Q: What is the target?

A: It is an SRPBCC domain-containing protein from Actinomycetes, or possibly one domain of it. The binder is a nanobody. Binding is inferred throughout from computed structures, and no structure or outcome is measured.

Q: The target's sequence is: MDSLGQTPTDTTGLTRDAGWEIGVRSTVPYPAAVVWELLTSTDGLALWLGTPVDGALPTDRGEGFVLDGGASGEIRSYHPGYRIRLTLQDAGGPDSTIQLTLDDRDDRTGIGFHQERLPDAAARDRQRTHWKHVTDQIATALDTTTSAD

The starting nanobody, numbered sequentially along its chain, is: QVQLQESGGGLVQAGGSLTLSCAVSGLTSRLVQMGWFRQAPGKEREFVAAIGLLFGVTYYTDSVKGRFTISRDNAKNTVFLQMNSLKPEDTAVYYCAAPNPKYAYLYDRDEAYDYWGQGTQVTVSS

Folding the sequences together gives this model.
């Protein structure tokens, strides 16, 4: 499923157990280890999640974290090089579950962001646009850093 | 191929400091990470620290956190391990290593590392 665009049906992304959800995927011409290093660095976290007040994202299931600005969350699973699944709660907003997945294809990597428990189709559409923007920023950061070397 | 050469080892009193260096030569443009491992007499080789070469993300084993600092100078193709507050249990042969890029996220697993230096002895006297 290429999730770069909105589907024509109103029920796309609805599941019985997770509420509204959205996935966005992009492929970058970099190995998974390089992409993982970016996405778990301070600068990379700022692109897709936020800046942890402790300087780094915790890596064990059940550990909590707080981001600059007051958002907070909990690690639900952490598999280096493959997947991070976490909850995220903004001040005053509903809980959300975010999953980052890397699909290792040797010299290229598929990057997937999946978000669940969105309240409605409009929220899903806003998050689709958000994750498309995030994946573009990640690609730019990778190009900028590896080209400077 | 990649070649790794450690230096900076020696004898130091407990509480002292040493800086280890790892000079990297060969096809370095394919390197994404460097690690330090150590092996004490009669023990298995264990992970000490690692650093990502593109974004600088660092990793440490628990027993060295706050005492050891890994760093890099990409212009000189050199990785450093600054070891402070040394203890007798830090006595070991220290190896620098580089992983196969495909497995670099397994930063603390020695089987992920394809290239190894010859090792440098660090001895901490009490």
């Amino acid at each position: 499923m290429d999730s770069l665009g909105q589907t024509p049906t109103d029920t796309t992304g609805l599941t019985r157990d997770a509420g509204w959800e959205i996935g966005v995927r992009s492929t970058v011409p970099y190995p998974a280890a390089v992409v993982w290093e970016l996405l778990t660095s301070t600068d990379g976290l700022a692109l897709w999640l936020g800046t942890p007040v402790d300087g780094a994202l915790p890596t064990d299931r059940g550990e909590g974290f707080v981001l600059d600005g007051g958002a907070s969350g909990e690690i639900r699973s952490y598999h280096p090089g493959y997947r991070i699944r976490l909850t995220l709660q903004d001040a005053g907003g509903p809980d959300s579950t975010i999953q980052l997945t890397l699909d290792d294809r040797d010299d290229r990597t598929g990057i997937g962001f999946h978000q669940e428990r969105l309240p409605d189709a409009a929220a899903r559409d806003r998050q689709r646009t958000h994750w498309k923007h995030v994946t573009d920023q990640i690609a730019t950061a990778l190009d900028t850093t590896t080209s400077a070397d | 191929q990649v070649q790794l050469q450690e230096s900076g080892g020696g004898l130091v009193q407990a509480g002292g400091s040493l800086t280890l260096s790892c000079a990297v030569s060969g096809l370095t443009s394919r390197l994404v990470q460097m690690g330090w491992f150590r092996q004490a007499p009669g023990k298995e080789r264990e992970f000490v620290a690692a650093i990502g070469l593109l974004f600088g993300v660092t990793y440490y084993t628990d027993s060295v956190k706050g005492r050891f600092t890994i760093s890099r100078d990409n212009a000189k193709n050199t990785v450093f391990l600054q070891m402070n507050s040394l203890k007798p249990e830090d006595t070991a042969v220290y190896y620098c290593a580089a992983p196969n890029p495909k497995y670099a996220y397994l930063y603390d697993r020695d089987e992920a590392y394809d290239y190894w230096g010859q090792g440098t002895q660090v001895t901490v006297s009490s």

What is the site like?

A: It spans the target's helical residues between A33 and L38 and between A141 and T144, loop residues S41, P80 and G81, and the tail from T145 to S147. The starting nanobody, our first incumbent, has no reliable pose on the target.

Q: What does trial 1 show for the binder's F55->D and G56->L, both in CDR2?

A: The variant scores below the incumbent. An aromatic ring becomes an acid and a flexible glycine gains bulk, but neither design docks convincingly, so contacts cannot explain the drop.

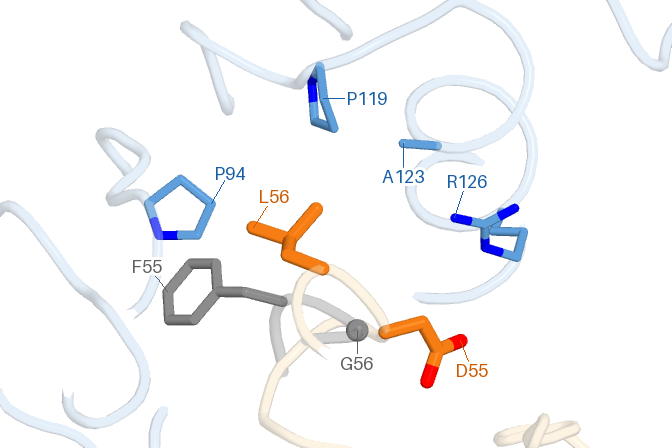
F55->D and G56->L near target P94, P119, A123 and R126, with the old binder overlaid on the new pose, old side chains gray, new ones orange and target residues blue. Here and below, any dashes link polar atoms that lie close in one sampled model; some don't hold up in repeat predictions, and the text doesn't count them.

Q: Trial 2 tries L54->S and V57->F in the same loop. What happens?

A: Predicted affinity decreases. Position 54 becomes small and polar and 57 aromatic, with the placement still uncertain.

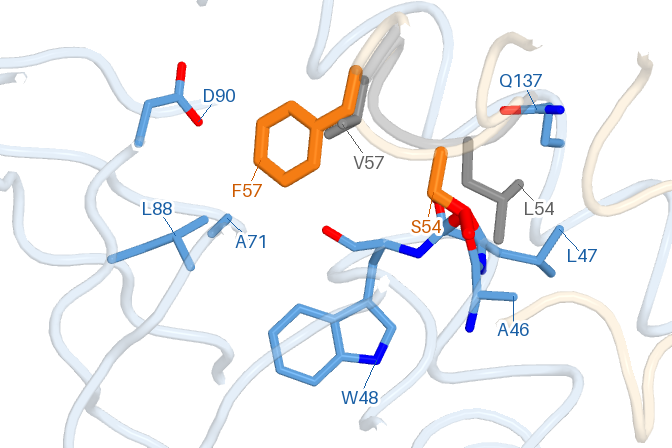
L54->S and V57->F near target L47, W48 and L88, with the old binder overlaid on the new pose.

Q: And trial 3, F55->L with Y105->D in CDR3?

A: The pair is predicted to be damaging. Two aromatic rings go, though without a credible pose neither loss can be tied to a contact.

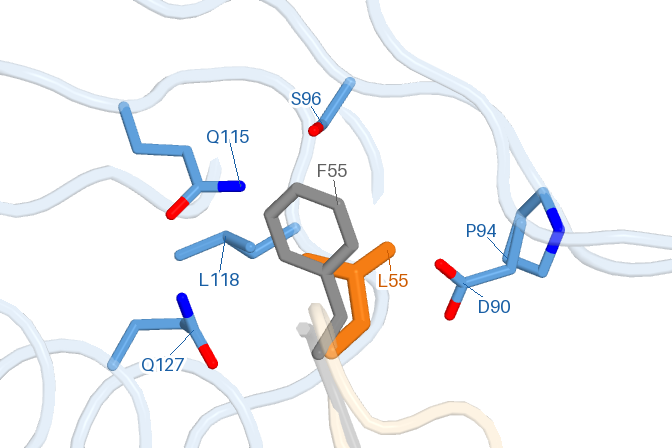
F55->L near target P94, Q115 and L118, with the old binder overlaid on the new pose.

Q: How does trial 4 fare, with G52->S, F55->I and K102->R?

A: It scores below the incumbent. Position 55 stays hydrophobic and 102 positive, while 52 gains a hydroxyl. No dependable interface emerges to explain the result.

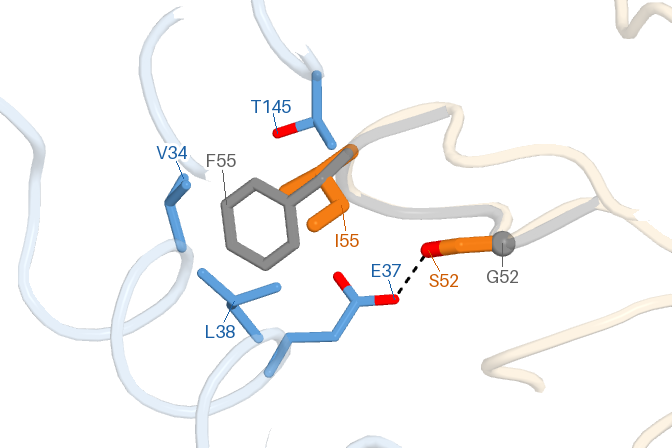
G52->S and F55->I near target V34, E37 and L38, with the old binder overlaid on the new pose.

Q: Trial 5 combines F55->W, P101->R and K102->R. What follows?

A: They are predicted to be tolerated, scoring about level. A larger ring in CDR2 and extra positive charge in CDR3 leave the pose unresolved, and the incumbent stays.

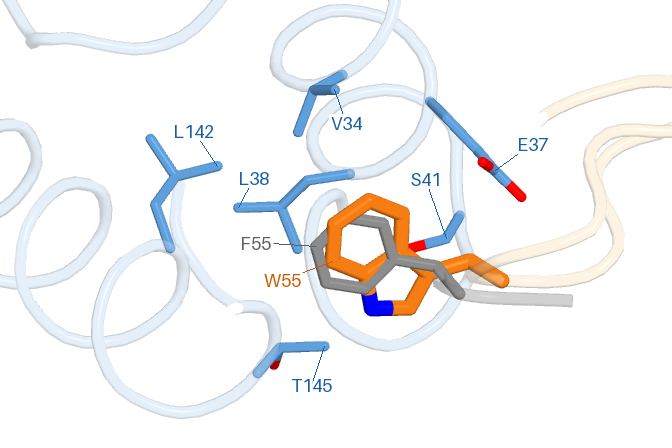
F55->W near target V34, E37, L38 and L142.

Q: What about L53->I and G56->Y in trial 6?

A: Predicted affinity decreases. One leucine becomes its isomer and a glycine becomes a bulky aromatic, again with no trustworthy contacts to interpret.

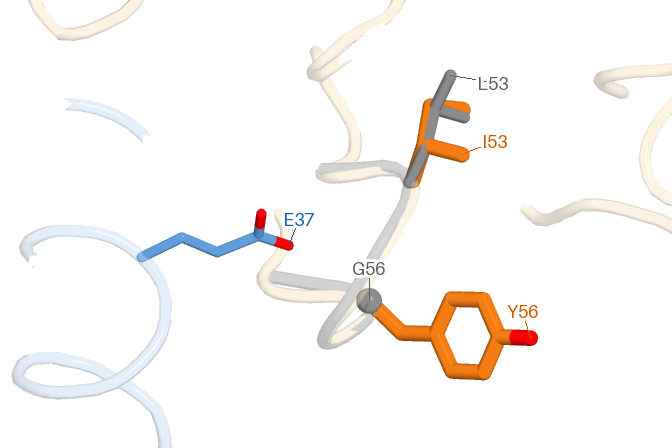
L53->I and G56->Y near target E37.

Q: Trial 7 brings L54->N, G56->N and E111->K. What is the outcome?

A: This scores above the starting design and becomes the incumbent. A defined pose appears, in which the binder's N54 and N56 hydrogen-bond through their backbones to target E37. A loop presenting backbone NH groups is a natural partner for a carboxylate, and the asparagines may favor that shape. K111, in CDR3, makes no lasting target contact. No single mutation can take the credit.

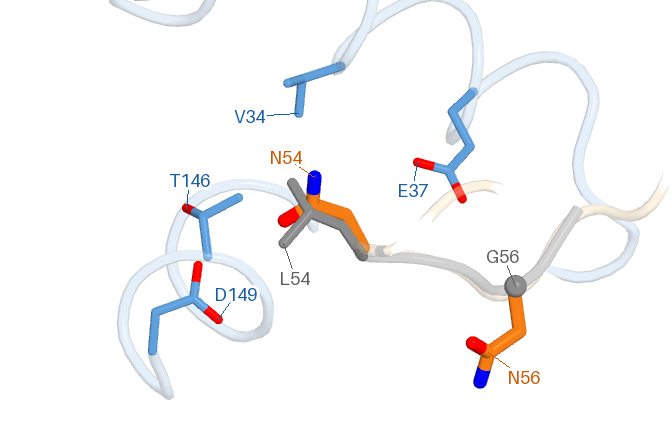
L54->N and G56->N near target V34, E37, T146 and D149.

Q: What does N54->E do in trial 8?

A: It is predicted to be damaging. N54 has a backbone bond to target E37, whereas with glutamate the pose becomes uncertain. A longer, negative side chain plausibly fits badly beside that acid.

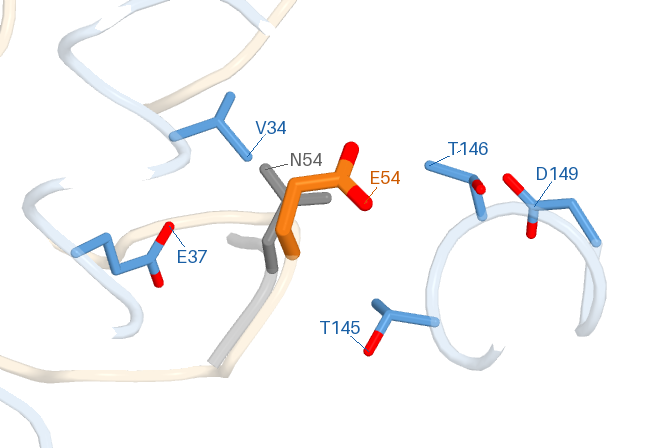
N54->E near target E37, T146 and D149.

Q: And N100->K, in CDR3, for trial 9?

A: Predicted affinity is essentially unchanged. Neither residue touches the target consistently, which may be why the added charge matters little. The incumbent keeps N100.

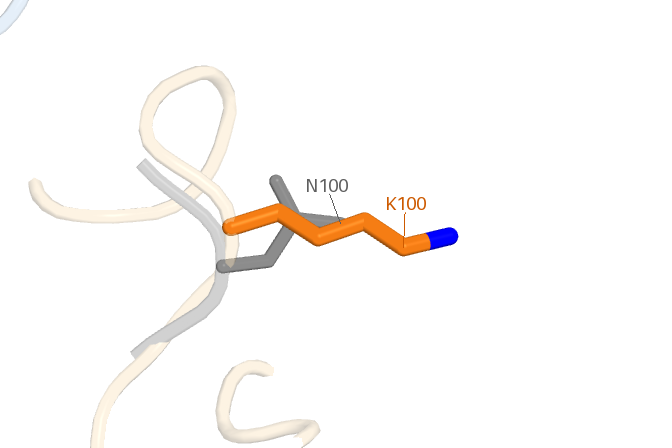
N100->K, with no target residue close enough to draw.

Q: Trial 10 pairs F55->K with Y105->E. How does it compare?

A: It scores far below the incumbent. The binder's F55 rests against target E37, L38 and T145 and bonds to E37 through its backbone, while Y105 lies against target P80 and G81. With both rings replaced by charges, the pose is lost. These surfaces probably need nonpolar cover, though the trial cannot divide the blame.

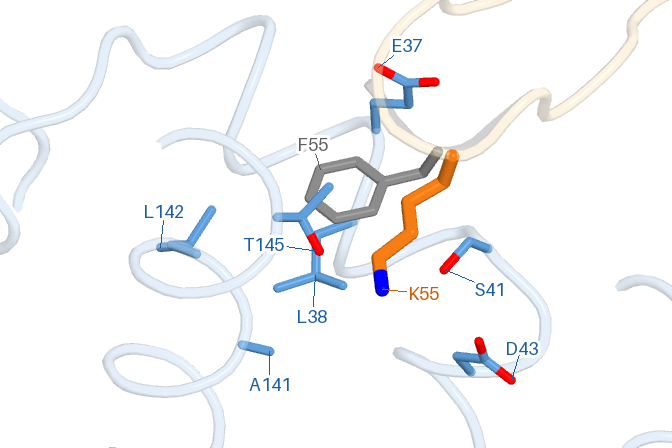
F55->K near target E37, L38, L142 and T145, overlaid on the earlier design's pose.

Q: What comes of trial 11, V32->G in CDR1 with N54->R?

A: Predicted affinity decreases sharply. The binder's V32 only grazes target V34 and E37, N54 bonds to E37, and the variant has no settled pose. Arginine might seem suited to a nearby acid, but the existing bond uses the backbone and a long side chain may crowd it. Losing the valine could also matter.

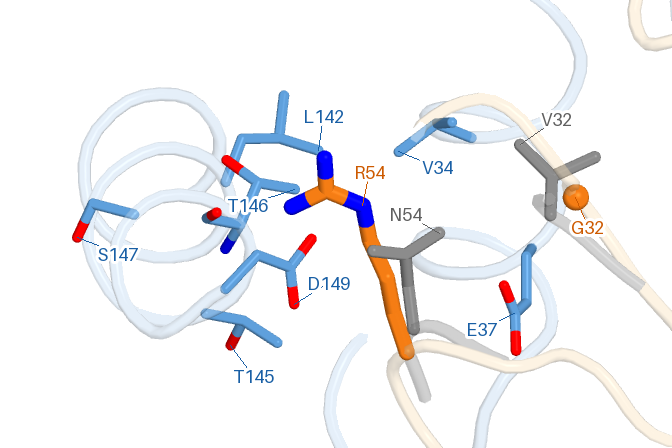
V32->G and N54->R near target V34, E37 and T146, overlaid on the earlier design's pose.

Q: And G52->K with N54->M in trial 12?

A: Together they are predicted to be severely damaging. The binder's G52 just brushes target E37, next to the bond from N54, and the variant no longer docks reliably. Both replacements are longer, again suggesting little room around E37.

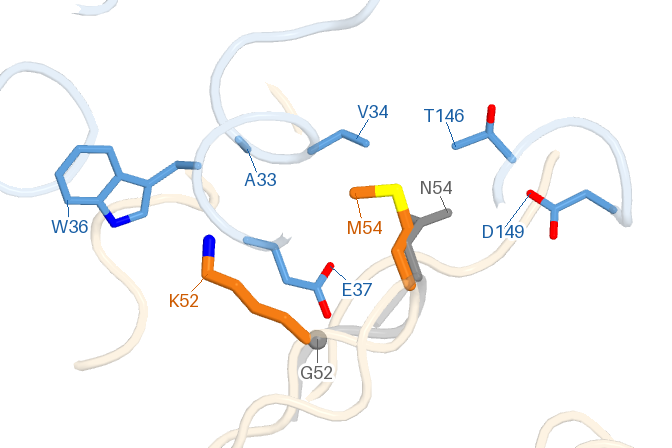
G52->K and N54->M near target V34, W36 and E37, overlaid on the earlier design's pose.

Q: Trial 13 makes only Y105->W. What is the result?

A: It scores far below the incumbent. Tyrosine sits against target P80 and G81, but tryptophan yields no dependable pose. Being aromatic is apparently not enough, so tyrosine's size or hydroxyl may matter.

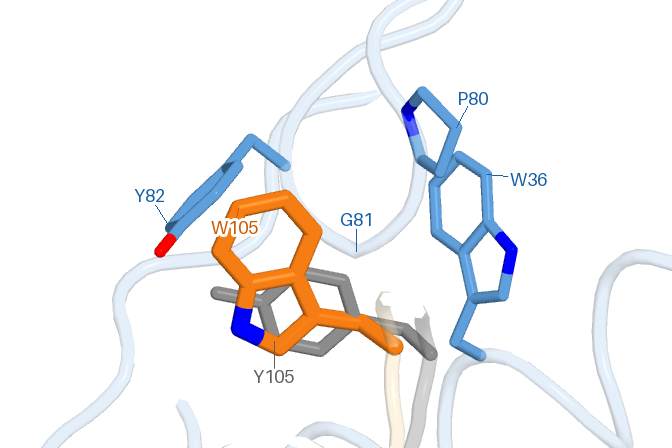
Y105->W near target W36, P80, G81 and Y82, overlaid on the earlier design's pose.

Q: How about Q33->M, in CDR1, in trial 14?

A: It is predicted to be advantageous and joins the incumbent. Neither side chain steadily contacts the target, but the binder's Y105 now also reaches target A33. The effect seems indirect, perhaps through the way the loops settle.

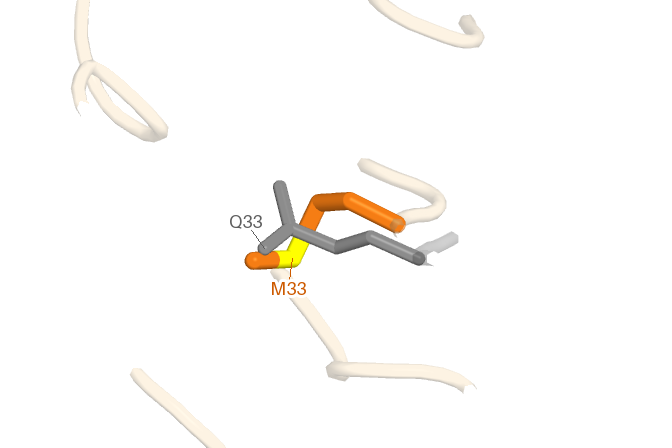
Q33->M, with no target residue close enough to draw.

Q: Trial 15 tries N54->G and D110->E. What changes?

A: Predicted affinity increases, and both mutations are carried forward. N54 lies against target V34 and bonds to E37. G54 keeps the backbone bond to E37 and adds bonds to T145 and T146, including a backbone-to-backbone link with T146. The binder's L53 backbone also bonds to T146, and V32 packs against target A33 and V34, while Y105 leaves A33.

Removing the side chain may let the target's tail approach CDR2. Position 110, in CDR3, has no persistent contact either way, but its contribution cannot be separated out.

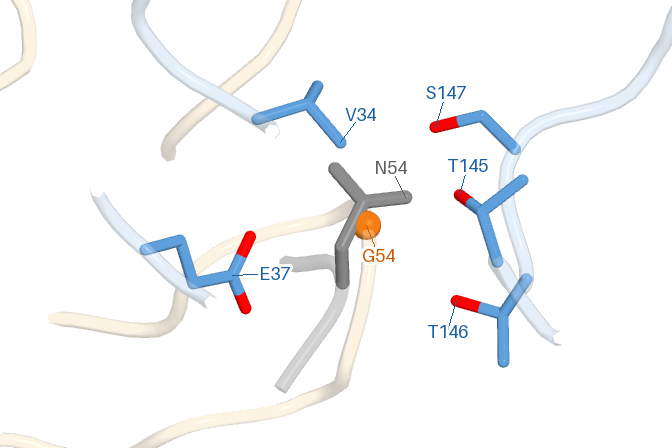
N54->G near target V34, E37, T145, T146 and S147.

Q: What do L53->P and Y105->L do in trial 16?

A: The variant scores far below the incumbent. The binder's L53 has its backbone bond to target T146, and Y105 covers target W36, P80 and G81, but the variant loses the pose. Proline lacks a backbone NH and constrains the loop, while leucine lacks tyrosine's flat face. Either could be responsible.

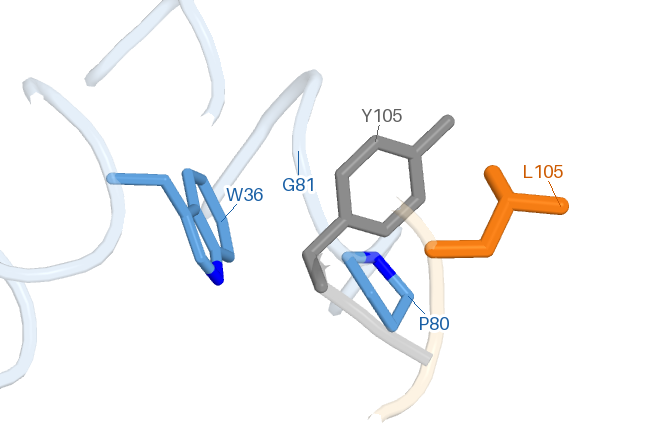
Y105->L near target W36, P80 and G81, overlaid on the earlier design's pose.

Q: And G54->A in trial 17?

A: It is predicted to be tolerated, scoring about the same, so glycine stays. Alanine keeps the backbone bond to target E37 and packs against V34, but gives up the bonds to T145 and T146. The binder's V32 also loses target A33. The new packing may compensate, or those tail bonds may contribute little.

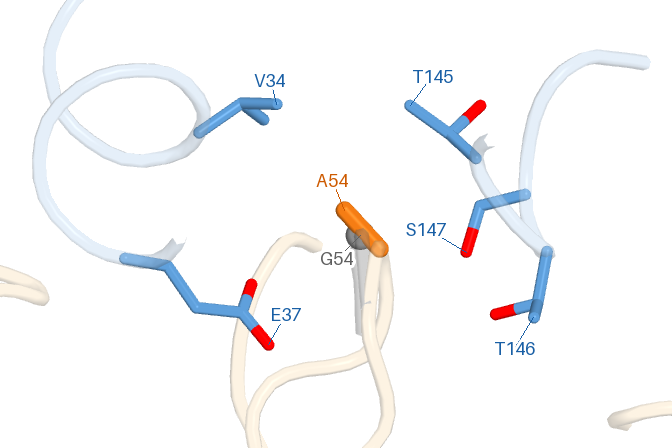
G54->A near target V34, E37, T145 and T146.

Q: Which design is best overall?

A: The one from trial 15, carrying Q33->M, L54->G, G56->N, D110->E and E111->K relative to the start. It scores far above the starting nanobody, although its predicted interface is only moderately certain.

Its sequence is: QVQLQESGGGLVQAGGSLTLSCAVSGLTSRLVMMGWFRQAPGKEREFVAAIGLGFNVTYYTDSVKGRFTISRDNAKNTVFLQMNSLKPEDTAVYYCAAPNPKYAYLYDREKAYDYWGQGTQVTVSS

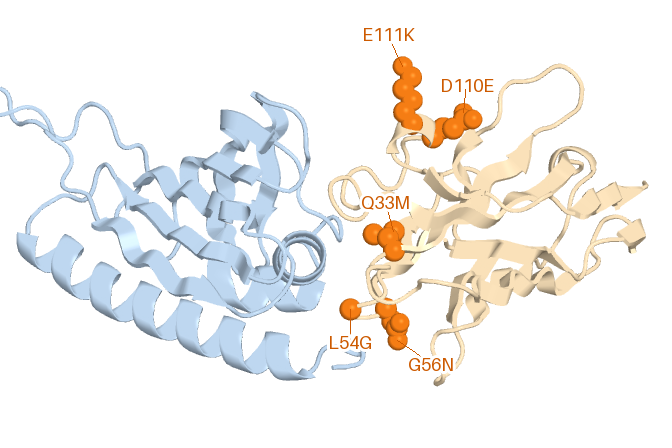
The final complex, with the target pale blue, the binder pale orange and side chains that differ from the start as orange spheres.

Q: What does this target want from a binder?

A: The predictions favor a CDR2 whose backbone, from positions 54 to 57, surrounds target E37 with hydrogen bonds. That goes with glycine or alanine at 54 and asparagine at 56. They also favor the binder's F55 against target V34, E37, L38, L142 and T145, its V32 against A33 and V34, and its Y105 over W36, P80 and G81. Target T146 is held by the backbones of the binder's L53 and G54 and by framework residues R72 and K76. Methionine at binder position 33 appears to help indirectly.

They disfavor glutamate at binder position 54 and tryptophan at 105, each tried alone. With less certainty, because these come in combinations, they argue against long side chains at 52 or 54, glycine at 32, proline at 53, a charge at 55, and an acid or leucine in place of Y105.